Substitutions in a nanobody directed at the sulfurtransferase TusA

The surface that the binder covered on TusA, a sulfurtransferase from Commensalibacter, was largely helical and carried nonpolar, basic and acidic side chains. The binder was a nanobody, a single antibody domain with three variable loops, CDR1 to CDR3.

Target sequence: MGEIILDLKDLRCPLPILKANRVLQTLEPGDCLRVLATDRHTIKDFHEFCRKTGHSLIAFSEQGNNLSFLIKKK

Starting nanobody: QLQLVESGGGLVQAGGSMRLSCAASGTSDFVYLGWHRQAPGKQRELVAKILFGRPSYDDSVKGRFTISRDNTKNTVYLQMNSLKVEDTAVYYCAALSKSSGDELYWGQGTQVTVSS

Co-folded model of the target and the binder:
């Protein structure tokens, strides 16, 4: 099962959350979405988003300014 | 149609307080409500937001600024305390409703000037 990659680098709050939510709505339960971002507000935003929606934030990594979130659709 | 009107800006001495208001019309089902600011020569930056009902703040204003919402007046506030010269900027209200898709609506801005 491959992951879908959504590149949201250089977008600022709240756009990364809104665009990721739009894509997650098109996925099936259990599908994974990898989100790439650079706005550090996304760290707290994706944690709150997943807690509120029930999606699982199963991985987070940071390399320099580049952030990566792996989200599993509930 | 969603419209946003900011008010409350002006001149204030460092250490002072100021309250900004953002009156919304057209709808009240907001997913995102935020205050952003733009200082001369800089990019517009997030100050404070309410996302899915939860307030959060940029580190530069945490502990000094408070965002709040009055649902009965369809108005968002930014209470700014302990103001610094570095807070000088045009402050913009931004909003997204459930019905507006992923397009942000912006007000025209209100100038806040902090003098030493």

Residues were numbered sequentially along each chain, rather than by an antibody convention. All structures and binding effects were computed, not measured, and could be mistaken. Each candidate was made from the best design so far, initially the starting nanobody, which could not be placed reliably on the target.

1. The first candidate combined p.Tyr32Leu in CDR1 with p.Asp58Leu in CDR2, replacing an aromatic ring and an acid whose contacts were unknown. Following these substitutions, the binder was predicted to hold the target less tightly than the start. Its placement was also uncertain, so no contact explained the loss.

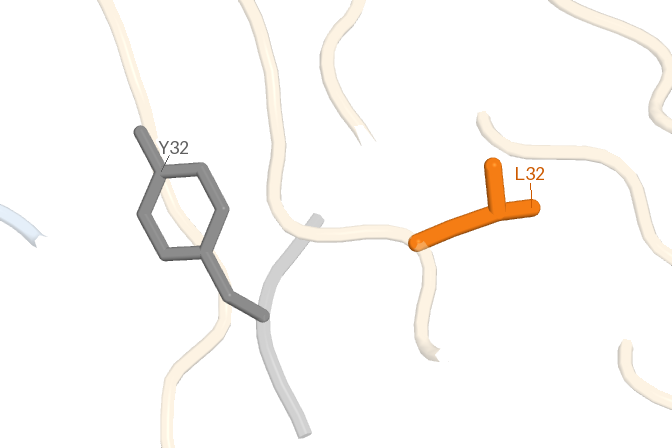
The p.Tyr32Leu site, with the old binder laid onto the new pose, the old side chain gray and the new orange; target residues, blue in close-ups, were too distant to draw. Each close-up shows one of several predicted models, with close polar atoms joined by dashes; a bond that most other predictions lack is treated as absent in the text.

2. In CDR2, p.Lys49Pro and p.Phe52Thr replaced two residues with no assignable partners. Computed against the starting design, the outcome was negative for binding. No dependable pose emerged. Proline removed a positive charge and restricted the backbone, but neither substitution could be blamed separately.

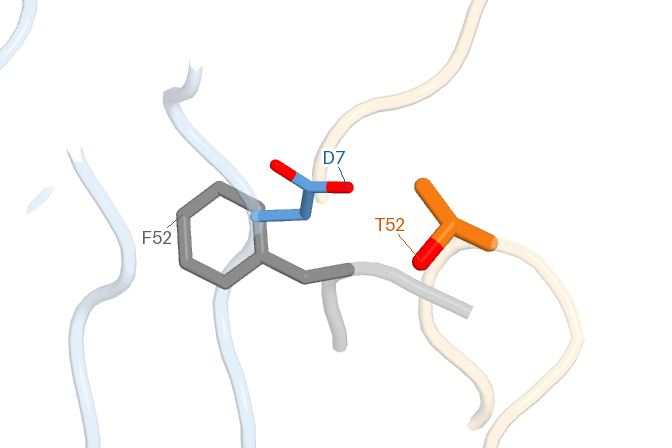
The p.Phe52Thr site and target Asp7, with the old binder superimposed on the new pose.

3. The pair p.Tyr32Ser and p.Leu104Val shortened side chains in CDR1 and CDR3, again without known contacts. Relative to the start, it made the nanobody a poorer predicted binder. The complex remained too ill-defined to suggest why.

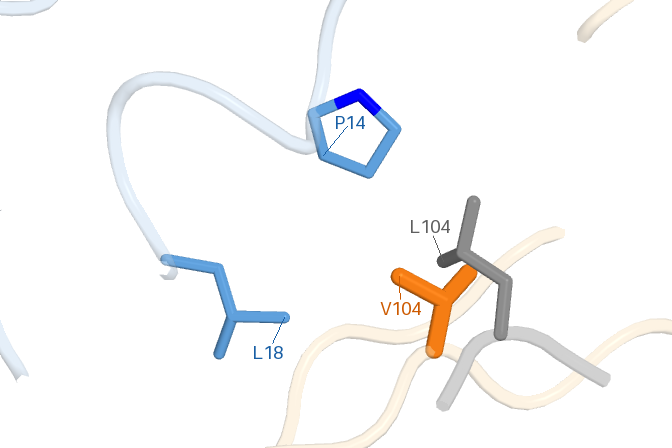
The p.Leu104Val site with target Pro14 and Leu18.

4. Next, p.Tyr32Leu was paired with p.Asp58Thr, which exchanged an acid of unknown role for a neutral polar residue. Of this variant and the starting design, the variant was expected to bind more weakly. Its position stayed unresolved. Every candidate lacking binder Tyr32 had lost ground, suggesting a use for the ring, although none had changed it alone.

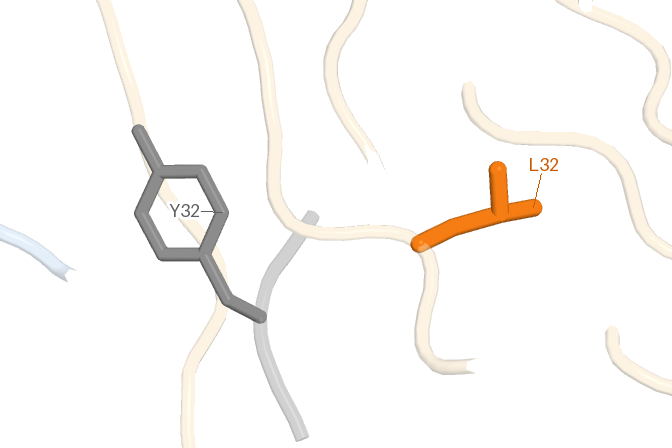
The p.Tyr32Leu site, with the old binder laid onto the new pose and no target residue near enough to draw.

5. The substitutions p.Phe52Leu and p.Arg54Ile put aliphatic side chains into CDR2, replacing a ring and a positive charge whose partners were undetermined. The predicted consequence was that binding improved, and both were carried forward. The nanobody now took a defined position, its Leu52 against target Leu18 and Phe49 and its Ile54 against target Glu48 and Lys52. Leucine plausibly suited the nonpolar patch, while isoleucine could rest along the hydrocarbon stems of the charged residues. Their separate contributions were unknown.

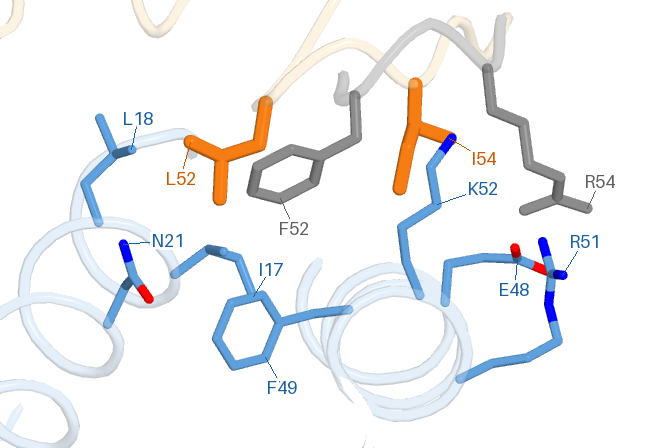
The p.Phe52Leu and p.Arg54Ile sites with target residues including Leu18, Glu48, Phe49 and Lys52.

6. The pair p.Val31Ala and p.Gly101Ile trimmed a CDR1 valine that touched target Leu18 and enlarged a CDR3 glycine with no steady partner. In the model, this rendered the binder less sticky toward the target than candidate 5. Binder Ala31 still met Leu18, and Ile101 reached target Leu18, Lys19 and Arg22. The added contact did not explain the loss; a branched residue may have strained a loop suited to glycine.

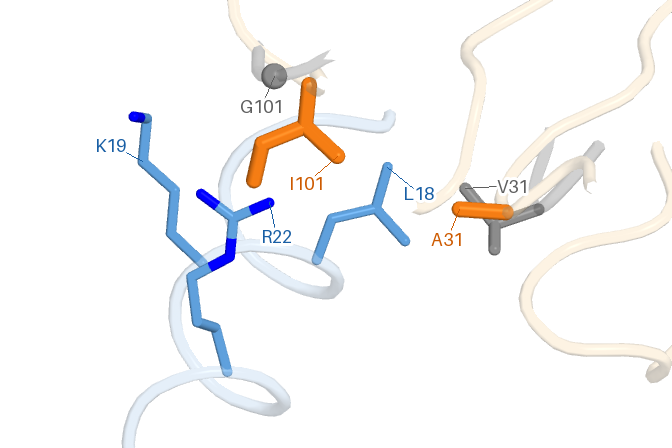
The p.Gly101Ile and p.Val31Ala sites with target Leu18, Lys19 and Arg22.

7. In CDR2, p.Ser56Arg replaced a serine without a lasting contact, and p.Tyr57Phe a tyrosine that grazed target Lys44. Following these changes, predicted binding was less tight than in the best design so far. Binder Arg56 lay against target Lys44 and Glu48, while Phe57 had no steady partner. Repulsion between the arginine and Lys44 may have outweighed the new packing.

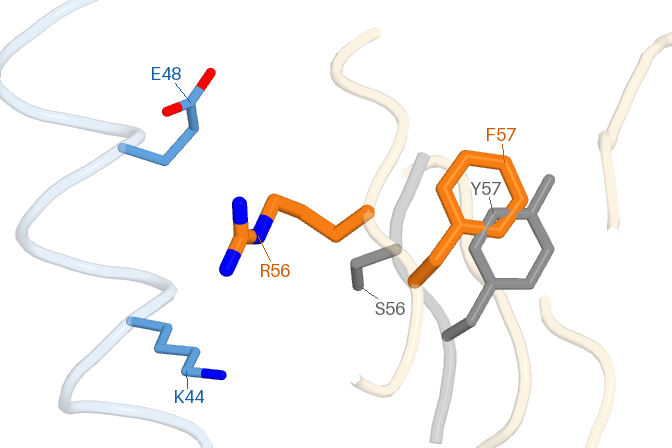
The p.Ser56Arg and p.Tyr57Phe sites with target Lys44 and Glu48.

8. This candidate carried p.Lys49Met and p.Leu52Val. Binder Lys49 had touched target Cys13 and formed a salt bridge with Asp45; binder Leu52 had rested on target Leu18 and Phe49. Computed against candidate 5, the result was negative for binding. The methionine only brushed Asp45, and the valine only brushed target Asn21 and Phe49. The nanobody shifted, gaining some contacts, including a hydrogen bond from its Ser56 to target Glu48, but losing others, including that of its Leu51 with target Pro14. The missing charge and shorter side chain probably both loosened the fit.

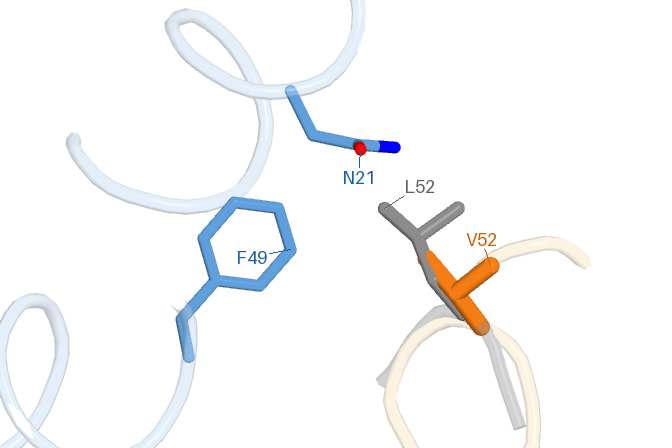
The p.Leu52Val site with target Asn21 and Phe49, the old binder superimposed on the new pose.

9. The substitutions p.Ser56Asp and p.Leu104Ile altered the unengaged serine and a leucine lying on target Pro14. Relative to candidate 5, they gave a roughly equivalent predicted binder and were not retained. Binder Asp56 formed a salt bridge with target Lys44 but also approached target Asp45, so attraction and repulsion may have cancelled. Binder Ile104 kept the Pro14 contact, and Gly101 gained a backbone hydrogen bond to target Arg22.

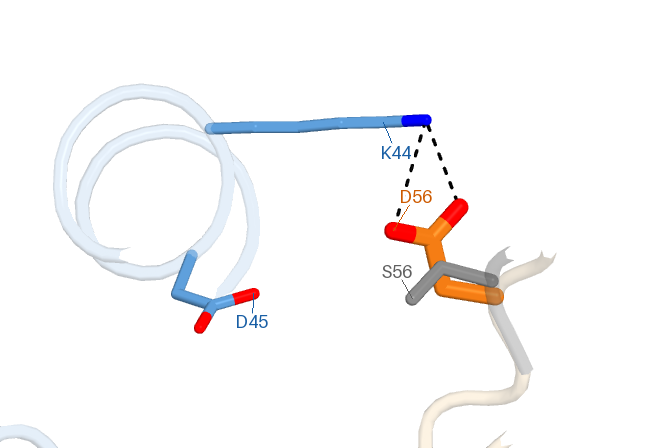
The p.Ser56Asp site with target Lys44 and Asp45.

10. With p.Lys49Val and p.Leu104Glu, the lysine that met target Cys13 and Asp45 became nonpolar, and the leucine on target Pro14 became acidic. Set beside the best design so far, the variant was expected to bind far more weakly. It could no longer be positioned with confidence. Loss of the Asp45 salt bridge was a likely cause, as in candidate 8, although the glutamate's effect was not isolated.

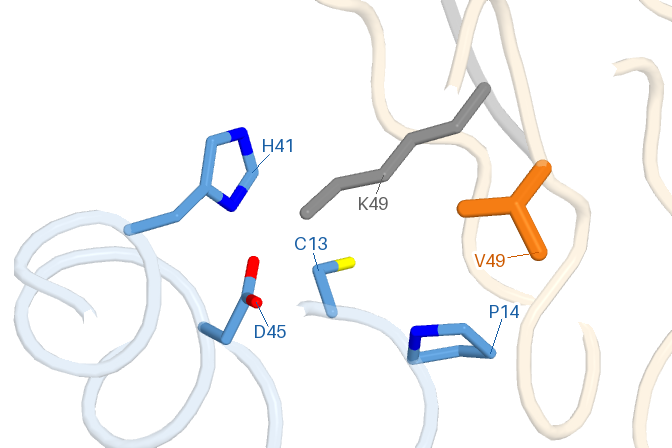
The p.Lys49Val site with target Cys13, Pro14, His41 and Asp45.

11. Here p.Val31Ala accompanied p.Leu96Ile in CDR3; both original residues had contacted target Leu18. The computed consequence was improved binding over candidate 5, and this became the best design so far. Both new residues retained Leu18, and Ile96 also reached target Pro14. Binder Gly101 gained a backbone hydrogen bond to target Arg22, while binder Leu46 and Leu104 left target His41 and Pro14, respectively. Isoleucine's branching may have fitted the nonpolar patch better. The result also cast suspicion on p.Gly101Ile in candidate 6, which shared the alanine.

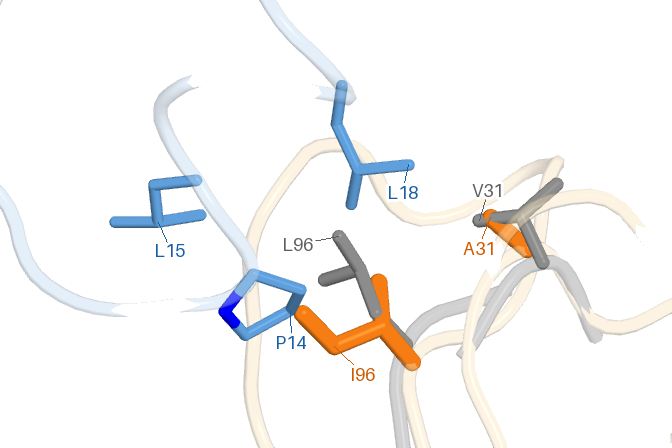
The p.Leu96Ile and p.Val31Ala sites with target Pro14, Leu15 and Leu18.

12. The next pair was p.Ile54Arg and p.Asp102Ser. The isoleucine had lain along target Glu48 and Lys52, while the CDR3 aspartate had touched target Leu15 and formed salt bridges with Lys19 and Arg22. The pair rendered the modelled binder far less sticky than candidate 11, and no reliable pose remained. Serine could not replace the salt bridges, and the restored arginine may have been repelled by target Lys52, weakening both loops' hold at once.

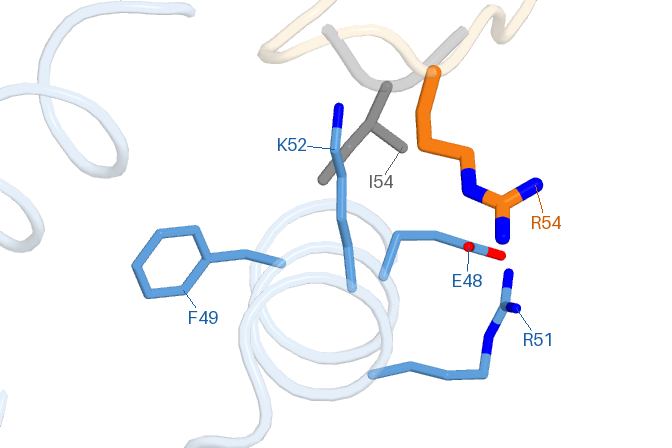
The p.Ile54Arg site with target Glu48, Phe49, Arg51 and Lys52.

13. The substitution p.Ile54Ser shortened the residue on target Glu48 and Lys52, while p.Gly101Ile replaced the glycine hydrogen-bonded to target Arg22. Following these, the nanobody was predicted to bind less tightly than candidate 11. The serine kept only Glu48. The isoleucine lay against target Leu18, Lys19 and Arg22 without the hydrogen bond, and binder Asp102 lost contact with target Leu15. Extra bulk in CDR3 apparently did not repay these losses.

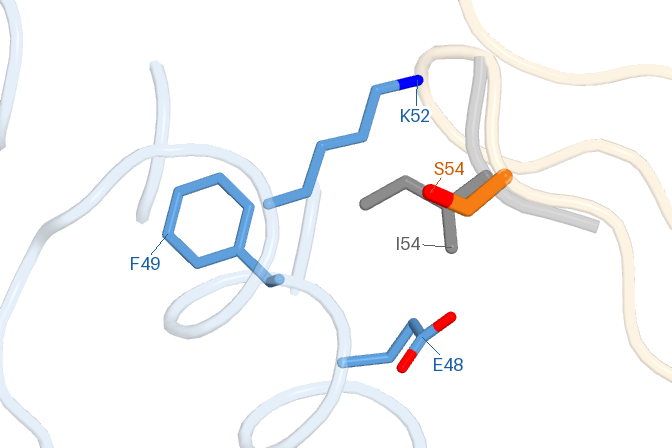
The p.Ile54Ser site with target Glu48, Phe49 and Lys52.

14. Together, p.Gly101Val and p.Asp102Met put hydrophobic side chains into the segment that engaged target Leu15, Lys19 and Arg22. Computed against the best design so far, the outcome was negative for binding. Binder Val101 found no stable partner, while Met102 lay across target Leu18, Lys19 and Arg22. Nonpolar contact seemed an inadequate replacement for the hydrogen bond and salt bridges at this basic patch.

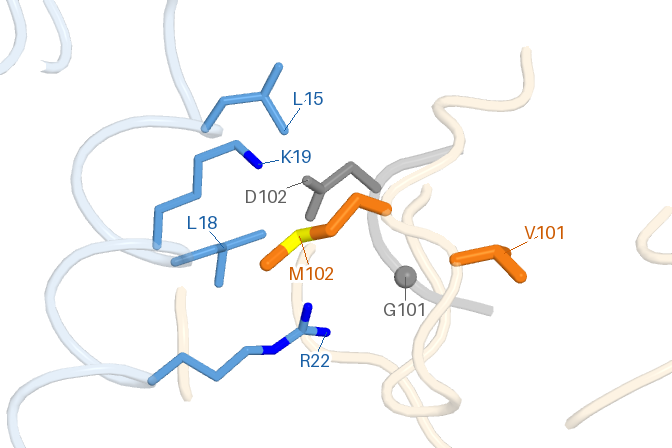
The p.Asp102Met and p.Gly101Val sites with target Leu15, Leu18, Lys19 and Arg22.

15. The substitutions p.Pro55Ile in CDR2 and p.Leu104Glu in CDR3 changed residues that had no steady target contact in candidate 11. Relative to that design, they made a better predicted binder and were carried forward. Binder Ile55 remained unengaged and Glu104 merely grazed target Pro14, so contacts did not explain the gain. Removing proline might have relaxed CDR2, or the acid might have attracted the basic patch from a distance. The glutamate's acceptance here pointed toward p.Lys49Val as the liability in candidate 10, although Leu104 had still touched the target then.

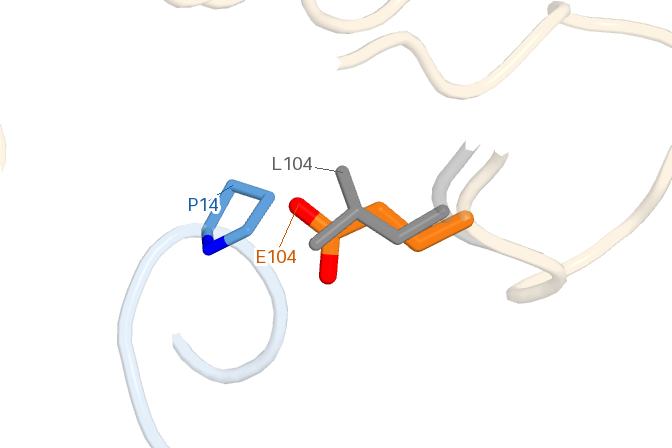
The p.Leu104Glu site with target Pro14.

16. The substitution p.Leu51Val shortened a CDR2 residue spanning target Pro14, Ile17 and Leu18, and p.Asp102Glu lengthened the acid paired with target Lys19 and Arg22. Of this variant and candidate 15, the variant was the weaker predicted binder. The glutamate preserved both salt bridges and the contact with target Leu15, whereas the valine reached only Ile17. Lost nonpolar packing was therefore the likelier cause.

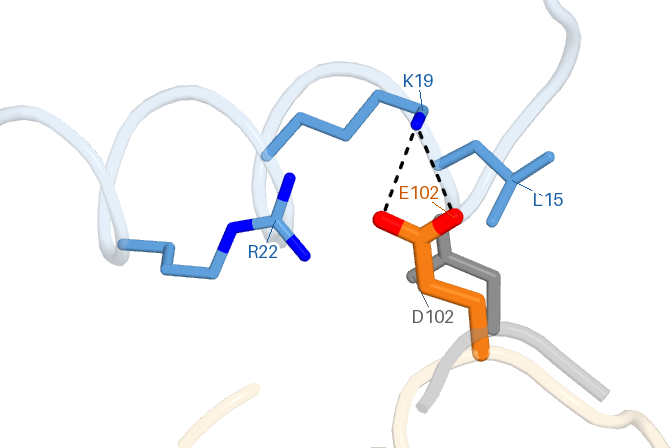
The p.Asp102Glu site with target Leu15, Lys19 and Arg22.

17. The pair p.Lys49Asn and p.Asp102Tyr put neutral residues in place of the lysine paired with target Asp45 and the aspartate paired with target Lys19 and Arg22. The predicted consequence was that binding worsened greatly against candidate 15. Binder Asn49 made no lasting contact. Binder Tyr102 rested on target Leu18 and Arg22 and hydrogen-bonded to the Leu18 backbone, but this apparently could not offset losing salt bridges from both loops.

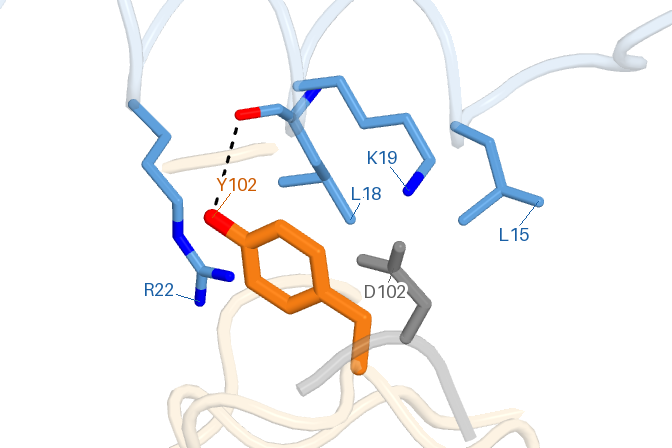
The p.Asp102Tyr site with target Leu15, Leu18, Lys19 and Arg22.

The best design overall was candidate 15, carrying p.Val31Ala, p.Phe52Leu, p.Arg54Ile, p.Pro55Ile, p.Leu96Ile and p.Leu104Glu. It was predicted to bind far better than the start, although its interface was modelled with only moderate confidence.

Final nanobody: QLQLVESGGGLVQAGGSMRLSCAASGTSDFAYLGWHRQAPGKQRELVAKILLGIISYDDSVKGRFTISRDNTKNTVYLQMNSLKVEDTAVYYCAAISKSSGDEEYWGQGTQVTVSS

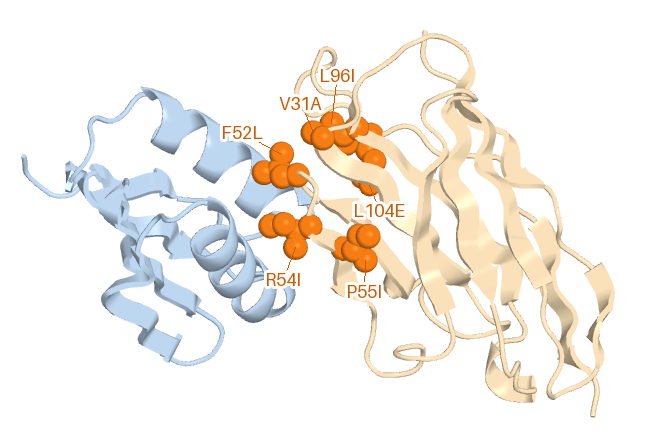
The final complex, with the target pale blue, the binder pale orange and side chains differing from the start as orange spheres.

The predictions favored aliphatic side chains over the target's nonpolar patch of Pro14, Ile17, Leu18 and Phe49. Binder Leu51, Leu52 and Ile96 supplied these, supported by Ala31 and Tyr32, while Ile54 lay along target Glu48 and Lys52. They also favored complementary charges around that patch: binder Lys49 facing target Asp45, and an acid at binder position 102 facing target Lys19 and Arg22. Glycine was preferred at binder position 101, where its backbone could bond to Arg22. Binder Ile55 and Glu104 were favored together, for no clear structural reason.

Because substitutions always came in pairs, each preference remained an inference. With that caution, the predictions argued against shortening binder Leu51 or Leu52 to valine, placing arginine or serine at position 54, putting branched side chains at 101, or adding positive charge near target Lys44, which binder Lys62 already approached. Above all, they favored keeping the charges at binder positions 49 and 102: every candidate that removed either was predicted to bind worse, even when it gained new packing.